Mutating a nanobody against a CheC-like protein

The target is a CheC-like protein domain-containing protein, with this sequence: MTTEEIKDKRKEKWLEVIFMIEALGIEKDVVKNALETHIQKLESLKSVLVYEKKFGDIEKVENPMKGVKEAYSQVVEVKLFAKDMFTLVNIVLVYGPSAVEILGPDRKEIALDEVQNLANLLAGVVHQFAAAGAGGIIISPERK

The starting nanobody, numbered sequentially along its chain: EVQLVESGGGLVQAGGSLRLSCVASGITISDHLTAWYRQPPGNERDWVATIYRSLTLYADSVKGRFTVSRDNAKNTLYLQMNSLEPEDTATYYCWDFQEDIWGQGTLVTVSS

The predicted pose of the binder on its target:
């Protein structure tokens, strides 16, 4: 992606964001390949323009979960433009970043109907957790 | 080539029901975030419902009346519309997020 293309997206008021995306697995090569494949799929989206990727070192993680003594983790920092707020929410749902930083624009007008739809998306996500057992679900780790 | 084809629209009286279908080709719909939108006459497209894996999300105006679902074996997205009102009159489109592709739309007219 050229410097001129980046300037164009800023003029078009696309959301400029940084994603931190983490992969975890029991083998180094599997982690590396899975993370690379994950980012390639993100890059293929027409409503997203990735302009920078920084893969971190693969790190050993001890006792990452019950029954697993060691695993490997890799993080990638991805800088991208998302066309609009719905696109940003959708890539968060599909690609699961561990952290999101919005670089710009500093101000963006959002129509009331867009705000209403985003609020309903958020409420729906919360409702899905409630339907899965909020308020009454007891998850017991003693049941193996 | 990726294509989405909607069907099932028509004329229905207020209080009635319709089921819309969207047949996908060129993608495996179970792996994608897909949605229904509608465009009332003379207005912009409005989001109606989204489905991604087990997650289903609805606009406030249709919650409790509309249900989005899919049949993975038929690679088809559905919108069940119950208790239809005249304000539901619109052209309904299915949309695939990953490919950013729309169907041609199917017209729903709800009469008083």
């Amino acid at each position: 992606m050229t410097t001129e293309e980046i300037k164009d997206k800023r003029k078009e008021k696309w959301l400029e964001v940084i994603f931190m995306i983490e992969a975890l697995g029991i083998e180094k090569d599997v982690v590396k390949n899975a993370l690379e494949t994950h980012i390639q799929k993100l890059e293929s989206l027409k409503s997203v323009l990735v302009y920078e990727k920084k893969f971190g070192d693969i790190e050993k993680v001890e006792n990452p979960m019950k029954g697993v003594k060691e695993a490997y983790s890799q993080v990638v920092e991805v800088k991208l433009f998302a066309k609009d707020m719905f696109t940003l929410v959708n890539i968060v749902l599909v690609y699961g970043p561990s952290a999101v930083e919005i670089l710009g624009p500093d101000r963006k007008e959002i129509a009331l109907d867009e705000v209403q739809n985003l609020a309903n998306l958020l409420a729906g996500v919360v409702h899905q957790f409630a339907a899965a057992g909020a308020g009454g679900i007891i998850i017991s780790p003693e049941r193996k | 080539e990726v294509q989405l084809v909607e069907s099932g629209g028509g004329l229905v009286q207020a209080g009635g029901s319709l089921r819309l279908s969207c047949v996908a080709s060129g993608i495996t719909i179970s792996d994608h975030l897909t949605a229904w939108y509608r465009q009332p006459p003379g207005n912009e497209r409005d989001w109606v419902a989204t489905i991604y894996r087990s997650l289903t999300l609805y606009a406030d105006s249709v919650k409790g009346r509309f249900t989005v679902s899919r049949d993975n074996a038929k690679n088809t997205l559905y919108l069940q519309m119950n208790s239809l009102e005249p304000e539901d009159t619109a052209t309904y489109y299915c949309w695939d997020f990953q490919e950013d592709i729309w169907g041609q739309g199917t017209l729903v007219t709800v009469s008083s």

All structures and outcomes here are computed predictions, not experimental measurements.

What happens with Phe97Trp, which enlarges an aromatic side chain in the binder's CDR3? The starting design, our first parent, has no reliably modelled pose, so Phe97 has no known partners. Predicted affinity is lower. The variant cannot be placed with confidence either, so contacts offer no explanation.

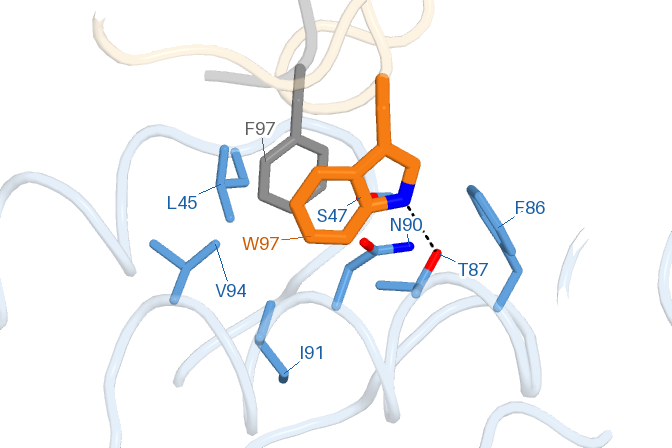
Phe97Trp near target Leu45, Asn90, Ile91 and Val94, with the old side chain gray, the new one orange and target residues blue. Each close-up shows one of several predicted models, with close polar atoms joined by dashes; the description keeps to bonds found in a majority of the models.

How about Leu55Ala, which trims a CDR2 leucine, also without known partners, to a methyl group? This is expected to be a weaker binder than the parent. The pose remains uncertain, so a loss of useful hydrophobic surface is only a guess.

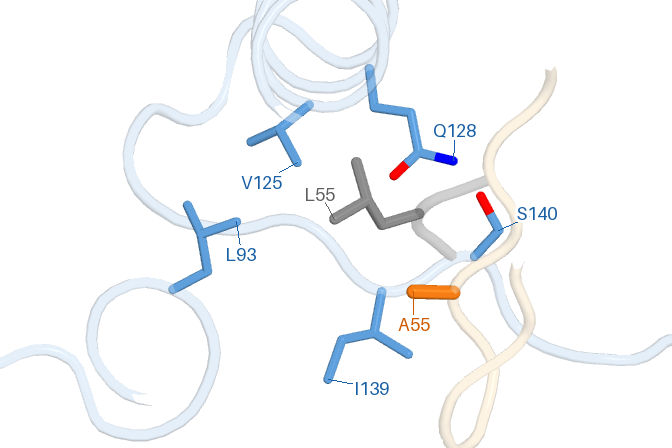
Leu55Ala near target Leu93, Val125 and Gln128.

What does Asp100Asn do, keeping the shape of a CDR3 residue while removing its negative charge? Again we cannot say what the old residue touches. Predicted affinity falls. The charge may matter, but there is still no dependable pose to show why.

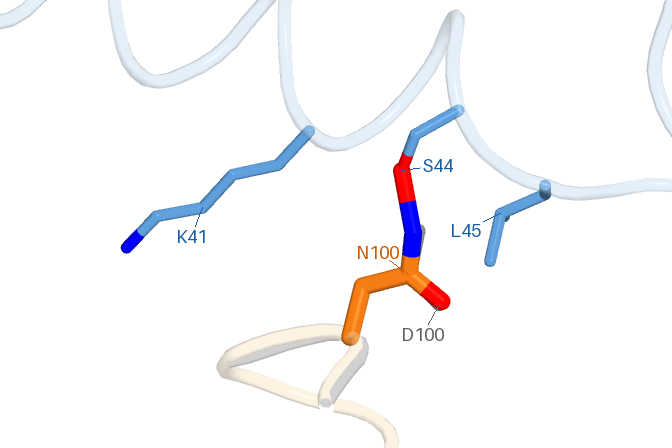
Asp100Asn near target Lys41, Ser44 and Leu45.

And Leu57Pro, which swaps a CDR2 leucine with no assigned contacts for a ring that restrains the backbone? Predicted affinity is higher, and this design becomes the parent. A confident pose emerges, with Pro57 resting against the target's helical Leu121. Proline may hold this stretch in a suitable shape while supplying a compact nonpolar surface.

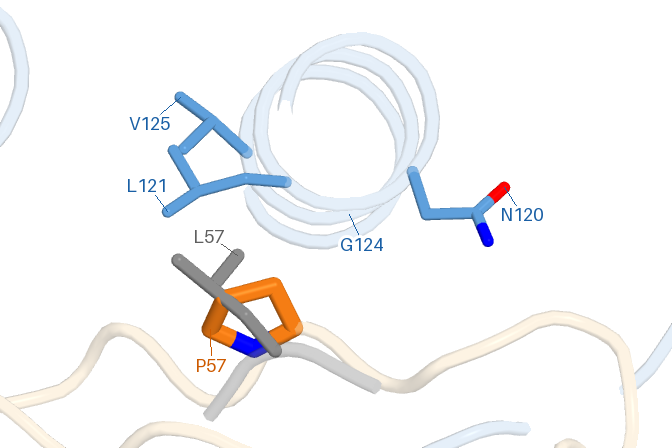
Leu57Pro near target Asn120, Leu121, Gly124 and Val125.

What should we expect of Ser54Gly in CDR2, where the serine only grazes target Gln128? Predicted affinity is essentially unchanged, and the parent stays. Glycine makes the same faint contact, suggesting that the serine hydroxyl contributes little.

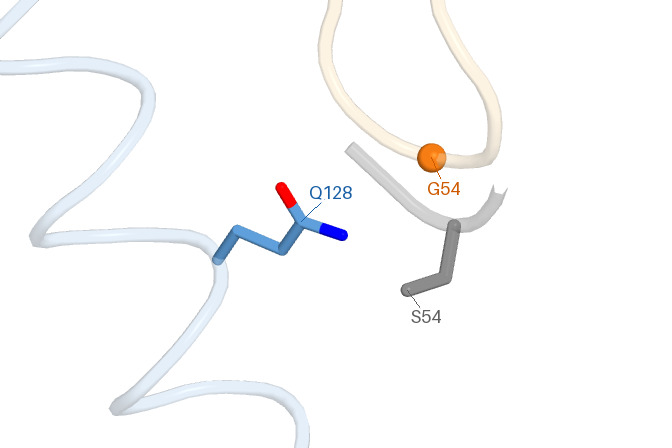
Ser54Gly beside target Gln128.

Nearby Thr56 also just brushes target Gln128, so how does Thr56Asn fare? It is expected to bind about as well as the parent, which is retained. Asn56 has no consistent contact with the target, and the light touch it gives up was probably worth little.

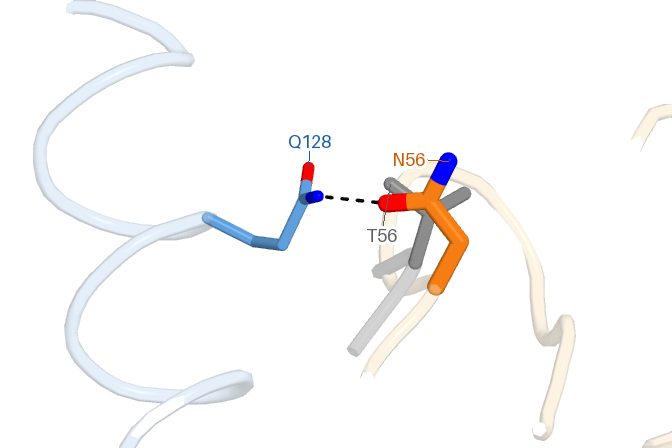
Thr56Asn beside target Gln128.

What about Phe97Tyr, which adds a hydroxyl to a ring now nestled against target Leu45, Asn90, Ile91 and Val94? Predicted affinity is far lower, and the pose becomes uncertain. The surroundings are mostly nonpolar, so the hydroxyl may crowd them or be buried without a hydrogen-bonding partner.

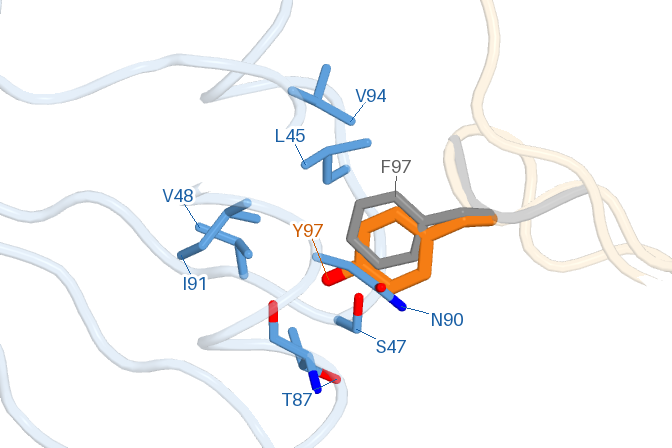
Phe97Tyr near target Leu45, Asn90, Ile91 and Val94.

In CDR1, Leu33 lies against Asn90, Leu93 and Val94 on a target helix. What follows from shortening it with Leu33Val? The variant is expected to be a much weaker binder, and it loses its reliable pose. Valine is still hydrophobic, but it branches close to the backbone and may not reach the helix.

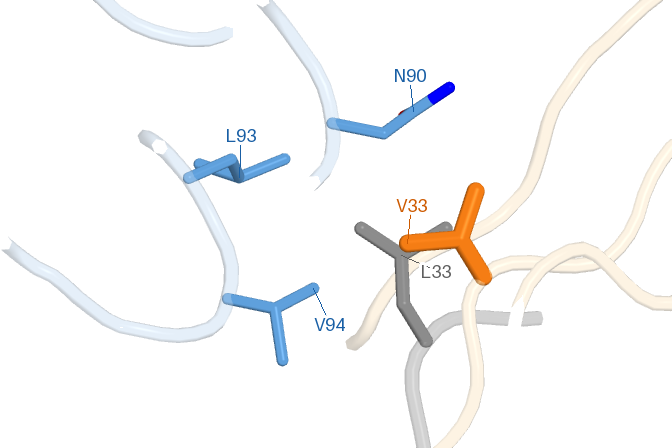
Leu33Val near target Asn90, Leu93 and Val94.

What if Leu33Phe instead offers a larger side chain to those same target residues? Predicted affinity drops sharply, with no trustworthy pose. Since smaller and larger replacements both fare badly, the likely requirement is a close match to leucine's shape.

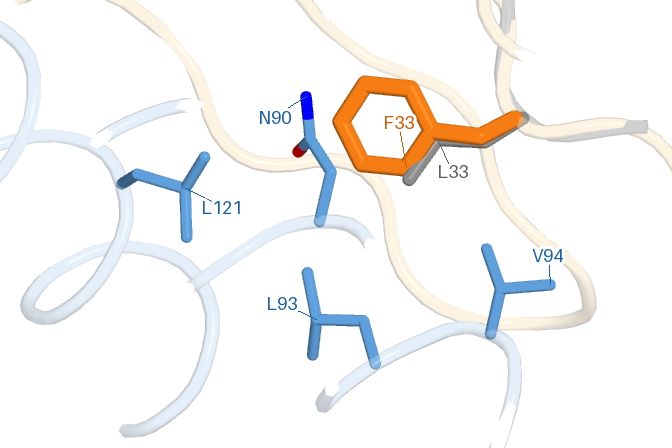
Leu33Phe near target Asn90, Leu93, Val94 and Leu121.

The binder's Tyr52, in CDR2, leans on target Leu93 and Val94. How does the aliphatic replacement Tyr52Leu compare? A much weaker binder is predicted, and the model can no longer settle its position. The broad ring may cover this patch in a way leucine cannot, though the trial does not separate the ring from its hydroxyl.

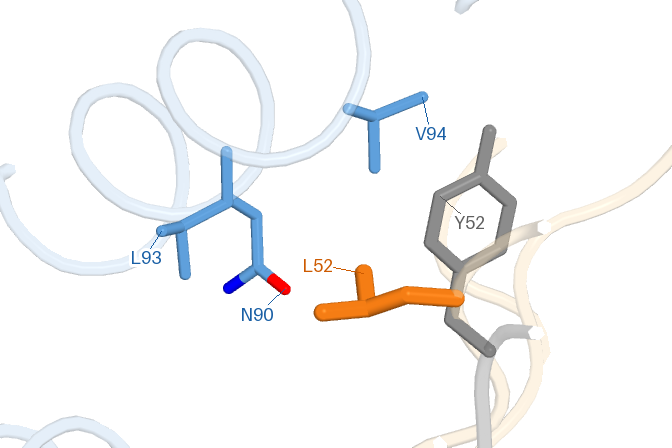
Tyr52Leu near target Asn90, Leu93 and Val94.

Back in CDR3, what does Phe97Leu do where the ring meets target Leu45, Asn90, Ile91 and Val94? Predicted affinity is far higher, and we have a new parent. Leu97 itself touches only Asn90 and Ile91, but the whole pose shifts. The binder's Asp31 gains a salt bridge with target Lys41, and its framework residues Tyr37 and Glu44 meet target Phe86 and Asp113, respectively, while Pro57 leaves Leu121. A smaller, more flexible side chain probably lets the nanobody seat itself better, which would also fit the poor showing of tryptophan and tyrosine here.

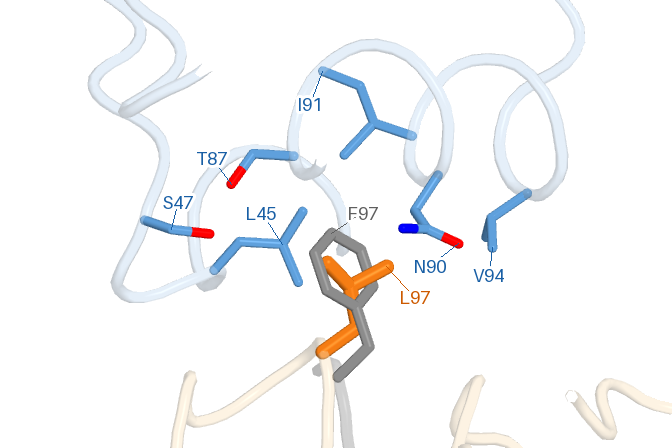
Phe97Leu near target Leu45, Asn90, Ile91 and Val94.

In this pose, the backbone of the binder's Ser54 hydrogen-bonds to target Gln128. What does Ser54Gly do now? Predicted affinity holds about level, so the parent keeps its serine. Gly54 makes the same bond, as it can because a backbone interaction needs no side chain.

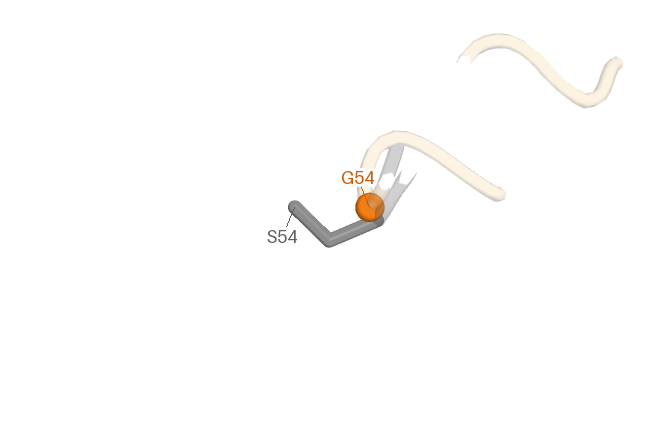
Ser54Gly, with no target residue near enough to be drawn.

And what of Tyr52Leu in this parent, where the tyrosine rests only on target Val94? Once more, predicted affinity is far lower and the pose is in doubt. So limited a contact does not readily explain so large a loss. Perhaps tyrosine also supports the binder's own loops.

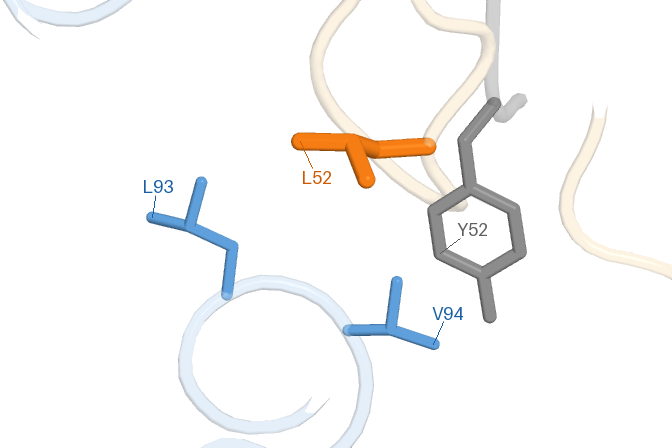
Tyr52Leu near target Leu93 and Val94.

Gln98, in CDR3, hydrogen-bonds to target Ser44, touches Leu45 and pairs backbone to backbone with Lys46. What comes of Gln98Trp? This is expected to be a stronger binder, and it becomes the parent. Trp98 preserves those interactions, adds a hydrogen bond to the backbone of target Lys41, and spreads its packing over Lys41, Ser44 and Val94. Elsewhere, new hydrogen bonds join the backbone of the binder's Asp31 to target Lys41, and its Asp100 to target Ser47. Tryptophan likely suits this partly polar spot because it combines a wide nonpolar face with a hydrogen-bond donor.

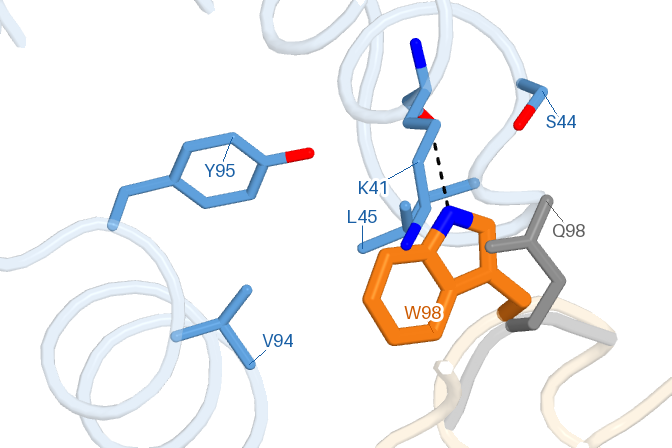
Gln98Trp near target Lys41, Ser44, Leu45, Val94 and Tyr95.

Leu97 now sits against target Leu45, Asn90 and Ile91, so what happens with the shorter side chain of Leu97Val? Predicted affinity is much lower, and no reliable pose survives. Valine may fall short of the patch, or its branching may disturb the loop. Leucine appears to occupy a narrow optimum between valine and the aromatics.

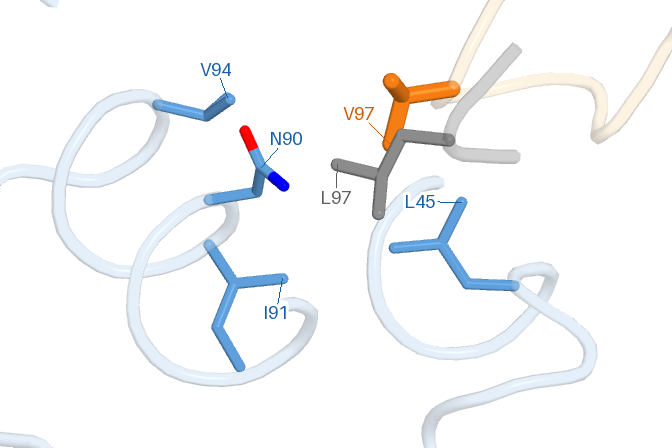
Leu97Val near target Leu45, Asn90, Ile91 and Val94.

The best design overall carries Leu57Pro + Phe97Leu + Gln98Trp. It has a confidently modelled interface and is expected to be a far stronger binder than the start.

Its sequence is: EVQLVESGGGLVQAGGSLRLSCVASGITISDHLTAWYRQPPGNERDWVATIYRSLTPYADSVKGRFTVSRDNAKNTLYLQMNSLEPEDTATYYCWDLWEDIWGQGTLVTVSS

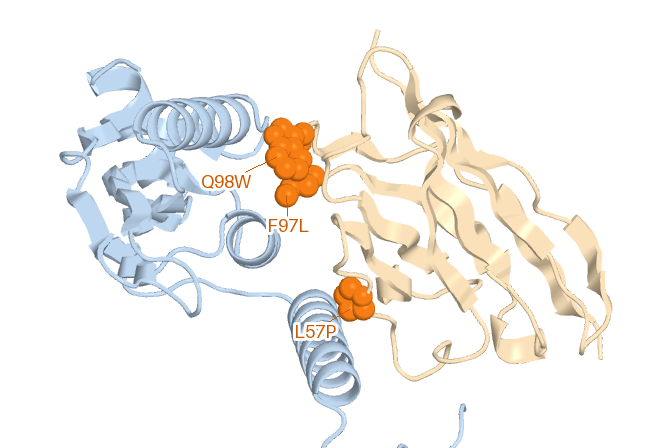
The final complex, with the target pale blue, the binder pale orange and the side chains that differ from the start as orange spheres.

What, then, does this target want from a binder? The predictions favor closely fitted hydrophobic side chains on the patch formed by its Leu45, Asn90, Ile91, Leu93 and Val94: leucine at binder positions 33 and 97, and tyrosine at 52. Beside them, they favor tryptophan at 98, which both packs and hydrogen-bonds along target Lys41 to Lys46. In CDR2 they favor leucine at 55, which ends up against target Leu93 and Val125, and proline at 57, against Gly124 and Val125. Positions 54 and 56 reach target Gln128 through their backbones and tolerated the replacements tried.

Acidic side chains complement the target's lysines, with Asp31 paired to Lys41 and Asp100 to Lys83, a possible reason to prefer aspartate over asparagine at 100. The binder's Tyr37 and Trp95 cover target Phe86, and its Trp47 lies on Asn117, Asn120 and Leu121, although none was varied. Also untested is whether it would help to relieve the like charges that remain, binder Glu44 near target Asp113 and binder Arg53 near target Lys41. The predictions argue against aromatics or valine at 33 and 97, leucine at 52 and alanine at 55: on this surface, a hydrophobic side chain seems to need the matching size and shape as well.